Nanobody design against a Paenibacillaceae spermine synthase

This site on spermine synthase from Paenibacillaceae asks a binder to handle several kinds of chemistry at once. One loop offers exposed backbone groups that need hydrogen-bond partners, a hydrophobic patch lies beside it, and acidic side chains are spread around both. The binding effects described here are all computed, as are the structures, and nothing has been measured.

The target sequence: MAKEISKYSEIAVYEAAQLYGETGRFRFLQFGEDAVQGAVDLRRPERIVLEYPRAIMALMEHGSPAFRDVFIIGHGIGTLAAHYPEKRFVTAELDDKVVELSRAFFGYAGDNVIVGDGRKVLEQQVSGSLDYIVLDAFTKEGTPPHLTTLEFFAAVREKLRPRGAVILNLMGRPAGDKRIGPVYTTLREVFPYARAFYLPDRDAAEASGLRNILLVGSGCGIETPGSRNMAGFVELEIEPGYILRDRRPRGQAEDTGI

The starting nanobody: QVQLQESGGGLVQAGGSLRLSCAASGSSFSFYDMGWYRQAPGKLRELVAAIGSGGSIQYADSVKGRFTISRDNAKNTVYLQMNSLKAEDTAVYYCNANRLRGRKLSDYWGQGTQVTVSS

A model of the two together, with the target as the first chain:
């Protein structure tokens, strides 16, 4: 289909005739060798192919059935925003080639994507105006570090309504993961309520492997549907970790040397 | 990690039959979706037949009724029975295995086996 080299990654659009135990016509956006950022079933375009977007939708709809205002960091093919054309979505996407491909090959029609750093774009949003903030940004090194710090989550909480929530889509191992614990603990420092979910793998060879882990943080209790209504995601107990902080800026704290 | 090895290609007269095999190495074969694709010189690679891990089957219109895909999970093998072969079936035939889990795509291709149909 297409292959692009952006400032940030190699990006490709592929099709497959077989996927998810089925046959059909599937198109997907891929970063690097194997990192899929979105998929569409061309025979059933309204279908939400990937599990983690379906789980995020279930969390949002169950937590606030009347939600309207959502900010997303990480565009992919625009699956969440496109599913709710009647709601107000704003998306930050760092790589403008991702936005171009989402329109050219995945039919994304919205004009609600801001090309820029997710944290900077979030800081420009009206305080207290958002029902949900969704972090769905992923690089080959994982989630960008500046999007998982205490200072970032404080900014997230400022932009959320009092009953709003943040949902993070992370990649990690369900047990012993050195990245997930610190992110969860940092989130808990800002949000009194936090819950975690992961998708179990029926393949025993993959039971301990990397997978989507969803973290949810809120100022109020987090209600969720059962696992049947979360595309198979189940609750995960997270071992605490250390607090993640922004790096101290060099020379920005009025320091100009000795 | 999966390695795929095709066999059973060769030269056959029009109207004849061939059976292609694709042996997969590695674990977890039963979770993979399998397909046969082909590429003739100067043309794009195209679907021939696909079989999902759940048992669904799809054929390209040009081969329906003549080709049959099947799989044997105990032997980690997928097959393509090709009957009533035509000159236009001449191509390199590739086995493909893929599996998408969340964000991770595992996508493997064999080296291909040549099928030549003479008139």
């Amino acid at each position: 289909m297409a292959k692009e080299i952006s400032k940030y990654s190699e990006i490709a659009v592929y099709e497959a005739a077989q996927l998810y135990g089925e046959t059909g016509r599937f198109r997907f956006l891929q970063f690097g060798e194997d990192a899929v950022q979105g998929a569409v079933d061309l025979r059933r375009p309204e279908r939400i192919v990937l599990e983690y977007p379906r789980a995020i939708m279930a969390l949002m709809e169950h937590g606030s059935p009347a939600f309207r205002d959502v900010f997303i960091i990480g565009h992919g093919i625009g699956t969440l925003a496109a599913h709710y054309p009647e709601k107000r979505f704003v998306t930050a996407e760092l790589d403008d080639k991702v936005v171009e491909l989402s329109r050219a090959f995945f039919g994304y029609a919205g004009d609600n994507v801001i090309v820029g750093d997710g944290r900077k774009v979030l800081e420009q949003q009206v305080s207290g105006s958002l029902d949900y903030i969704v972090l769905d940004a992923f690089t080959k090194e994982g989630t960008p570090p500046h999007l998982t710090t205490l200072e970032f989550f404080a900014a997230v909480r400022e932009k959320l309504r009092p009953r709003g929530a943040v949902i993070l889509n992370l990649m990690g191992r369900p047990a012993g993961d050195k990245r997930i614990g610190p992110v969860y603990t940092t989130l808990r420092e800002v949000f009194p309520y936090a819950r975690a979910f992961y998708l179990p793998d029926r393949d025993a060879a993959e039971a301990s492997g990397l997978r989507n882990i969803l973290l949810v943080g809120s100022g109020c209790g987090i209600e969720t549907p059962g696992s049947r209504n979360m595309a198979g995601f189940v609750e995960l107990e997270i071992e605490p970790g250390y607090i993640l902080r922004d790096r101290r800026p060099r020379g920005q704290a009025e320091d100009t040397g000795i | 990690q999966v390695q795929l090895q095709e066999s059973g290609g060769g030269l056959v007269q029009a109207g004849g039959s061939l059976r292609l095999s694709c042996a997969a190495s590695g674990s977890s074969f039963s979770f993979y979706d399998m397909g046969w694709y082909r590429q003739a010189p100067g043309k794009l690679r195209e679907l021939v037949a696909a079989i999902g891990s759940g048992g669904s089957i799809q054929y390209a219109d040009s081969v329906k009724g003549r080709f049959t895909i099947s799989r044997d999970n105990a032997k980690n093998t997928v097959y393509l029975q090709m009957n009533s072969l035509k000159a236009e079936d001449t191509a390199v035939y590739y086995c493909n295995a893929n599996r998408l889990r969340g964000r991770k795509l595992s996508d493997y291709w064999g080296q291909g086996t040549q099928v030549t149909v003479s008139s």

Residues are numbered sequentially along each chain, not by an antibody scheme. At the start, the binder's CDR1, CDR2 and framework meet the target loop from Ala17 to Gly24, while CDR3 reaches the hydrophobic patch around target Val36 and the acidic loop around target Asp201. Mutations are always in the binder, and each variant is compared with the template, meaning the best design so far.

The first variant combines S27V and D33G. Binder Ser27 only grazes target Ala205, whereas Asp33 rests against target Gln18, Leu19 and Gly21 and hydrogen-bonds to the backbone of Tyr20 and Gly21. This variant is thought to leave the binder less able to bind the target, and it is dropped. Val27 finds no lasting partner, and Gly33 has no side chain to hold the loop. The lost backbone bonds are a likely cause, though the two mutations are not separated.

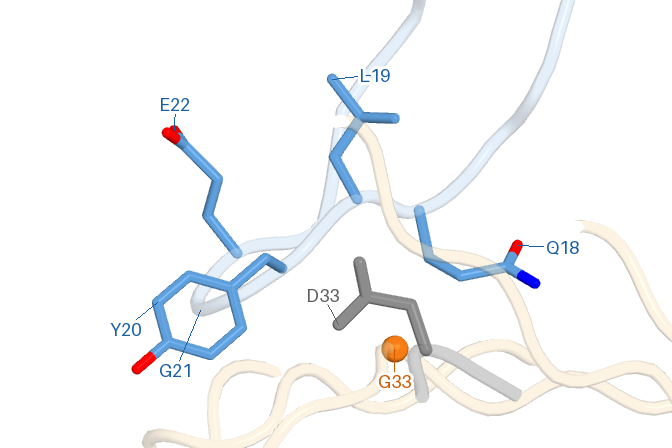
D33G beside target Gln18 to Glu22, with the old side chain in gray, the new one in orange and target residues in blue. These views use one predicted model apiece and draw its polar contacts as dashes; the text goes by what most predictions agree on, which may be fewer bonds.

R103T replaces a CDR3 arginine that pairs backbones with target Val36, bonds to Gln37, forms a salt bridge with Asp136 and lies against Phe138 and Met171. Adding R103T should make binding tighter, and this becomes the template. Thr103 keeps the Val36 pairing, touches target Tyr52 and bonds through its backbone to Asn212. The contacts alone do not explain the gain, but a short side chain may let CDR3 settle more comfortably.

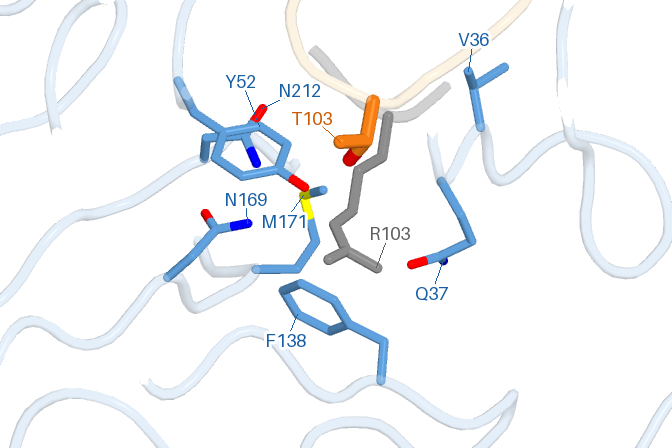
R103T with target Val36, Gln37, Tyr52, Phe138, Met171 and Asn212.

K104F changes a lysine that only brushes target Asp34. The interface after K104F is plausibly about as stable as before, so the template stays. Phe104 lies against target Met171, Leu210 and Arg211, but binder Arg101 now sits near the like charge of Arg211, which may offset the added packing.

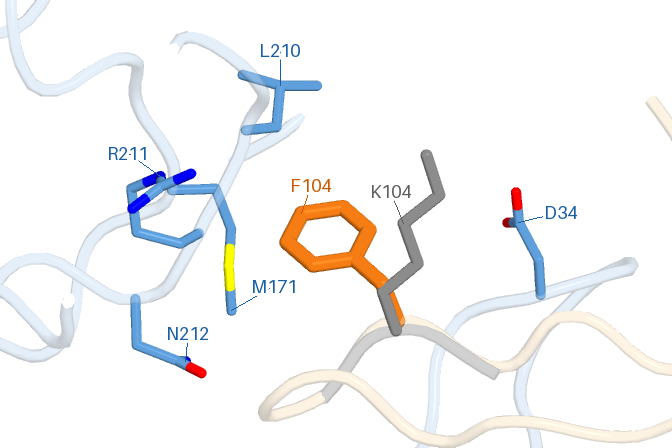
K104F with target Asp34, Met171, Leu210, Arg211 and Asn212.

A50P alters a CDR2 alanine that rests on target Ala17. The binder is predicted to end up binding about as well as before, and the proline is not kept. Pro50 touches target Gln18 instead. Binder Met34 gains a backbone bond to that glutamine while binder Tyr37 loses its bond to it, which looks like an even trade.

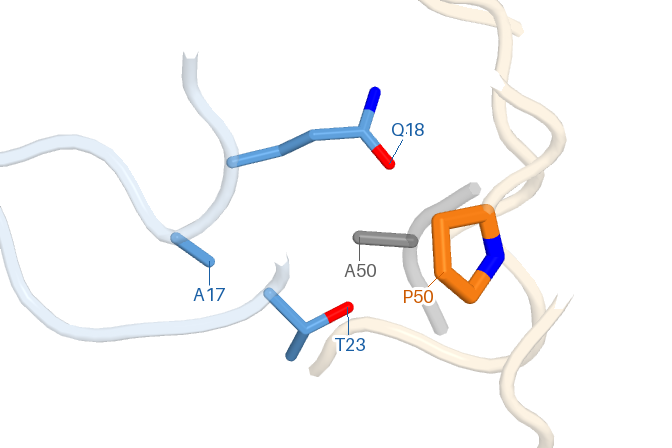
A50P with target Ala17, Gln18 and Thr23.

G35K, G55W and I57M come together, at positions that lightly touch target Gln18, Gly21 and Thr23, respectively. This variant is thought to leave the binder far less able to bind, and it is discarded. None of the new side chains makes a firm contact, and binder Asp33 loses its bond to the target Tyr20 backbone along with some packing. Added bulk may displace the target loop, but no single mutation can be blamed.

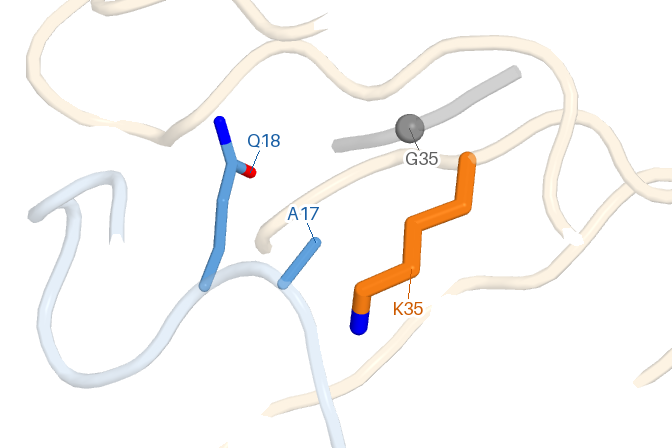
G35K with target Ala17 and Gln18.

Another variant carries S56R, L100Y and G102P. Binder Ser56 bonds to the target Thr23 backbone, Leu100 sits among target Leu19, Tyr20, Val36 and Leu50, and Gly102 skims several residues, including Glu51 and Leu199. Adding these mutations should make binding much weaker, so the template stands. Arg56 loses the hydrogen bond, Tyr100 keeps the leucine's neighbors, and Pro102 meets target Leu199. Binder Asp33 again loosens its hold. A larger ring and a stiffer CDR3 backbone could both disturb the fit.

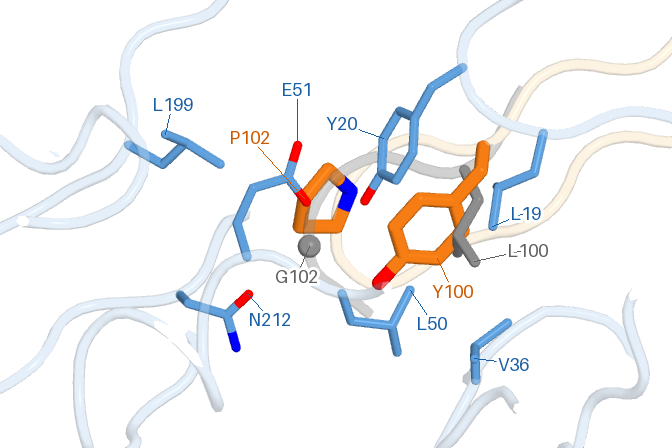
L100Y and G102P with target Leu19, Tyr20, Val36, Leu50, Glu51 and Leu199.

S28T is paired with Q58N. Binder Ser28 bonds to target Asp203, while Gln58 touches target Thr23 and bonds to Arg43 and the backbone of Ala17 and Gly24. The resulting interface is plausibly less stable, and neither mutation is kept. Thr28 preserves its bond, but Asn58 retains only the Thr23 contact. Asparagine has the same amide on a chain one carbon shorter, probably too short to reach those partners.

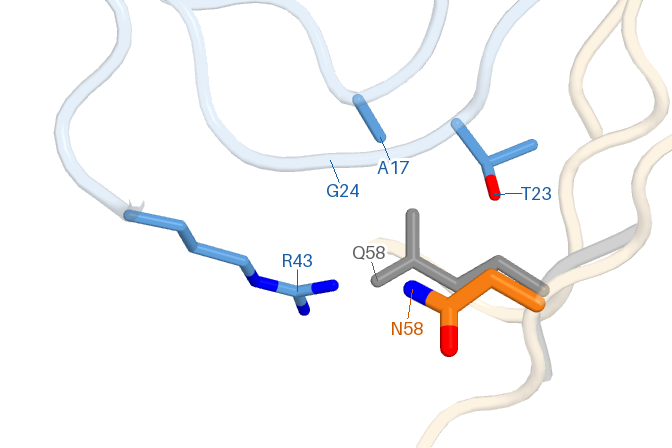
Q58N with target Ala17, Thr23, Gly24 and Arg43.

G54R and N98L also arrive as a pair. Binder Gly54 pairs backbones with target Gly21, and Asn98 leans on target Gln18 and bonds to its backbone. The binder is expected to end up binding better, and both mutations enter the template. Arg54 forms a salt bridge with target Glu22, bonds to the Tyr20 backbone and lies over Gly21. Leu98 gives up a hydrogen bond but rests on target Gln18 and Leu19. Either the charge pairing or the hydrophobic contact could account for the gain.

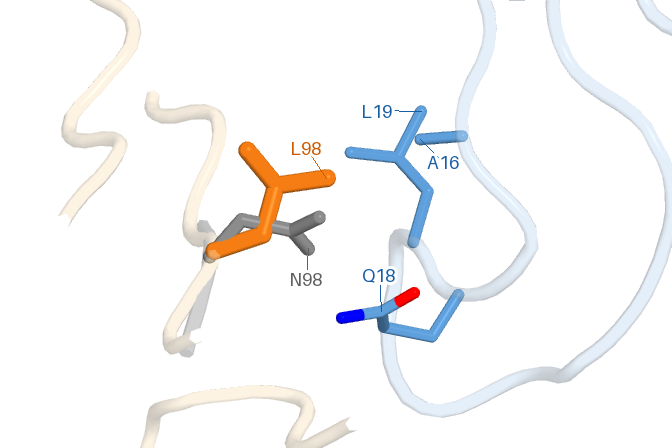
N98L with target Ala16, Gln18 and Leu19.

S28G with L100E replaces the serine that bonds to target Asp203 and the leucine seated in the hydrophobic patch. This variant is thought to leave the binder less able to bind, and it is set aside. Gly28 cannot make the bond. Glu100 keeps target Leu19 and Tyr20, loses Val36 and Leu50, and approaches Glu51. A carboxylate is probably unwelcome in a greasy site next to another acid, though the serine's loss may also matter.

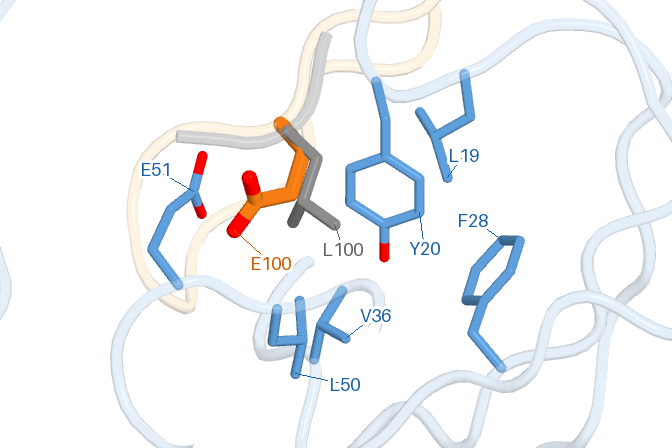
L100E with target Leu19, Tyr20, Phe28, Val36, Leu50 and Glu51.

L100I, S106K and D107N change that same leucine and two CDR3 residues with no lasting target contact. Adding them should make binding tighter, and all three are carried forward. Ile100 stays on target Leu19, Tyr20 and Val36 and trades Leu50 for Phe28. Lys106 forms a salt bridge with target Glu206, Asn107 bonds to target Gln30, and binder Arg101 gains a salt bridge with target Glu51. A more positive CDR3 plausibly suits this acidic surface, but the credit cannot be divided.

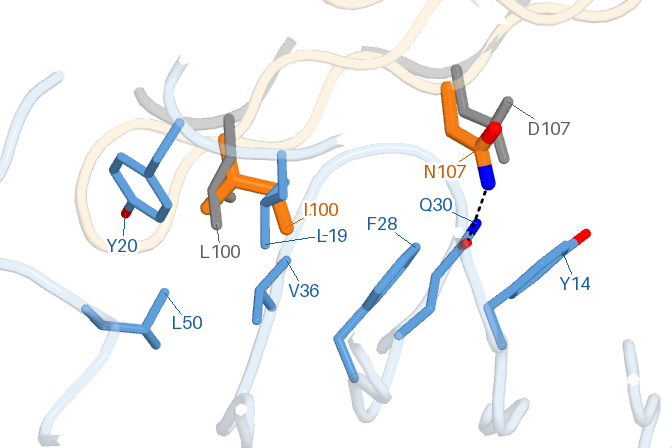
L100I and D107N with target Leu19, Tyr20, Phe28, Gln30, Val36 and Leu50.

L105Y enlarges a leucine that lies against target Phe28, Gln30, Asp34 and Ala35 and pairs backbones with Asp34. The interface after L105Y is plausibly less stable, so leucine stays. Tyr105 keeps all of these contacts, reaches target Val36 and adds a hydrogen bond to Gln30. The contacts offer no explanation for the decline, although leucine's shape may simply fit better.

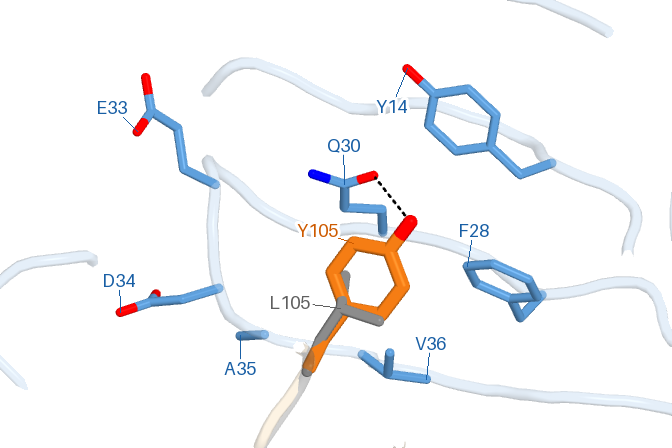
L105Y with target Phe28, Gln30, Asp34, Ala35 and Val36.

D33H and Q58L involve two polar residues on the target loop. Binder Asp33 bonds to the backbone of target Tyr20 and Gly21, and Gln58 to target Arg43 and the Gly24 backbone. The binder is predicted to end up binding far worse, and the pair is dropped. His33 keeps only the Tyr20 bond, while Leu58 touches target Ala17 and Thr23 but has no polar side-chain group. Binder Tyr37 also loses its bonds to target Ala17 and Gln18, suggesting that the loop's hydrogen bonds depend on one another.

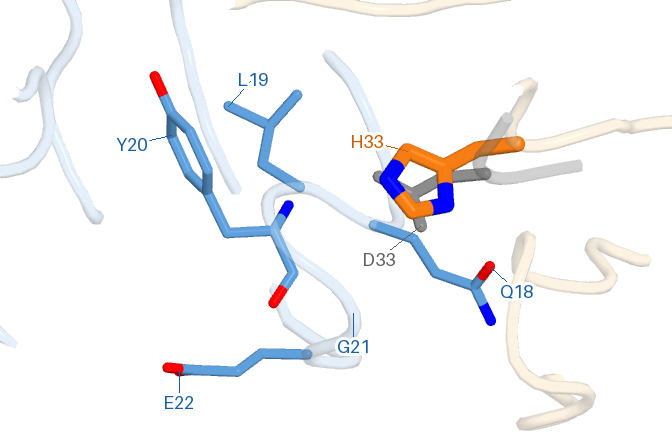
D33H with target Gln18, Leu19, Tyr20, Gly21 and Glu22.

I100F alone replaces the isoleucine nestled among target Leu19, Tyr20, Phe28 and Val36. This variant is thought to leave the binder less able to bind, and isoleucine is retained. Phe100 touches the same residues plus Leu50, so lost contact is not the cause. The patch may accommodate a branched aliphatic side chain better than a rigid ring, in keeping with the earlier tyrosine variant.

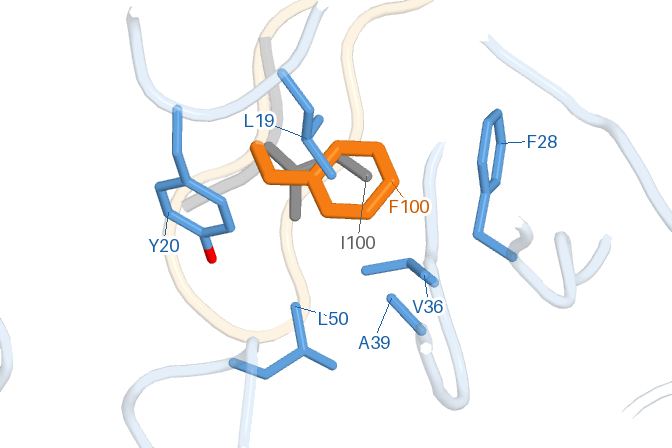
I100F with target Leu19, Tyr20, Phe28, Val36, Ala39 and Leu50.

G35L puts a side chain where the binder's glycine just grazes target Gln18. Adding G35L should make binding weaker, and the template is unchanged. Leu35 makes only faint contact with target Ala17 and Gln18, while binder Tyr37 loses its bonds to both. Together with the lysine variant, this suggests that glycine leaves room that the target loop needs.

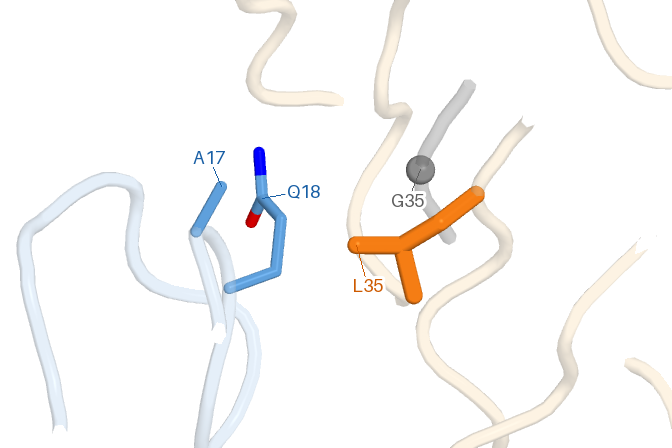
G35L with target Ala17 and Gln18.

R54Q, R101F and L105R are made together. Binder Arg54 forms a salt bridge with target Glu22, Arg101 forms one with Glu51 and bonds to the Pro200 backbone, and Leu105 covers the target surface from Phe28 to Ala35. The new interface is plausibly less stable, and the variant is not kept. Gln54 pairs backbones with target Gly21, Phe101 lies along Leu199 to Asp201, and Arg105 bonds to Gln30 but leaves Ala35. The lost salt bridges are a reasonable suspect, though the change at 105 could contribute.

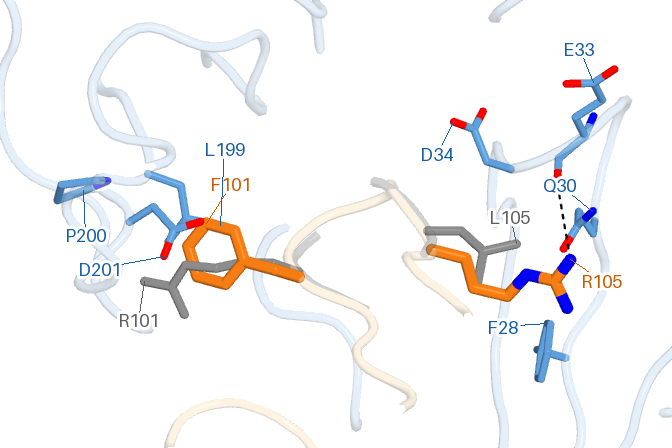
L105R and R101F with target Phe28, Gln30, Asp34, Leu199, Pro200 and Asp201.

L98Y and N107L replace a leucine resting on target Leu19 and Phe28 and an asparagine bonded to target Gln30. The binder is expected to end up binding far worse, so both original residues stay. Tyr98 touches target Ala16 instead, Leu107 meets Tyr14 without the hydrogen bond, and binder Tyr37 loses its bonds to the loop. The tyrosine may be too large for the leucine's space, but its effect is not isolated.

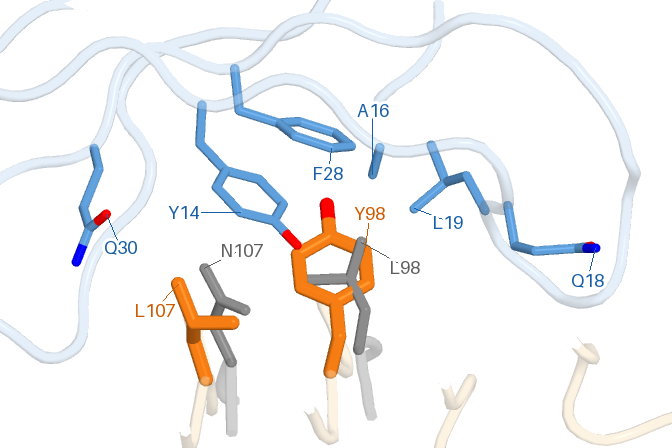
L98Y and N107L with target Tyr14, Ala16, Leu19, Phe28 and Gln30.

F31L is combined with I100Y. Binder Phe31 lies against target Arg202 and Asp203, and Ile100 occupies the hydrophobic patch. This variant is thought to leave the binder far less able to bind, and it is discarded. Leu31 keeps both neighbors, whereas Tyr100 loses target Leu19 and Phe28 and gains Leu50. Binder Thr103 loses a bond to target Asn212, and Lys104 its salt bridge with Glu206. A ring at 100 again seems to fit poorly, although F31L may share the blame.

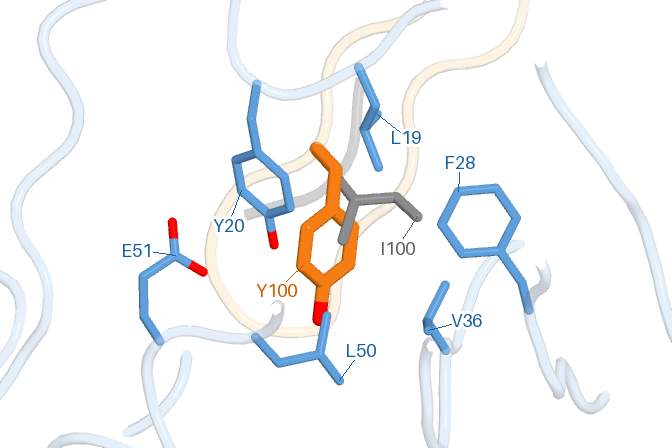
I100Y with target Leu19, Tyr20, Phe28, Val36, Leu50 and Glu51.

The best design overall carries G54R, N98L, L100I, R103T, S106K and D107N. It is predicted to bind far better than the starting nanobody, and its interface is modelled with confidence.

Its sequence: QVQLQESGGGLVQAGGSLRLSCAASGSSFSFYDMGWYRQAPGKLRELVAAIGSRGSIQYADSVKGRFTISRDNAKNTVYLQMNSLKAEDTAVYYCNALRIRGTKLKNYWGQGTQVTVSS

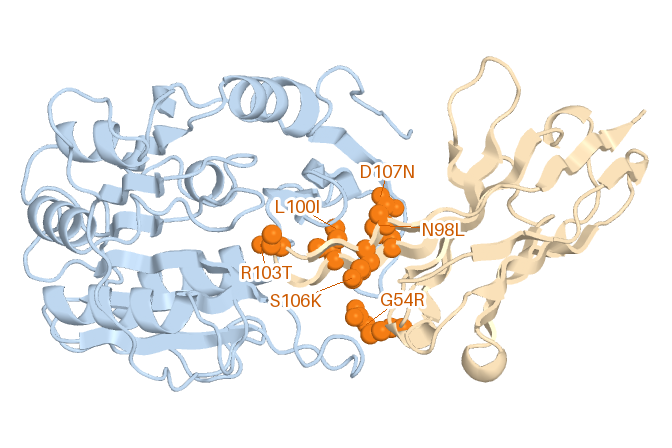
The whole final complex, with the target in pale blue, the binder in pale orange and side chains that differ from the start as orange spheres.

For this target, the predictions favor a binder that holds the Ala17 to Gly24 loop with well-placed polar groups, namely Asp33, Tyr37, Ser56 and Gln58, and leaves it room with Gly35. They favor branched aliphatic side chains at binder positions 98, 100 and 105, against target Leu19, Phe28 and Val36. Threonine is preferred to arginine at 103, where the backbone pairs with target Val36, and Asn107 supplies a partner for target Gln30. Positive charges appear useful where they meet an acid: binder Arg54 with target Glu22, Arg99 with Asp201, Arg101 with Glu51, and Lys104 and Lys106 with Glu206.

Single mutations argue against added bulk at binder position 35 and aromatic rings at 100 or 105, even when the rings touch more of the target. Combined mutations suggest, less firmly, avoiding an acid at 100, a ring at 98, and any change at 33 or 58 that gives up hydrogen bonds to the target's backbone.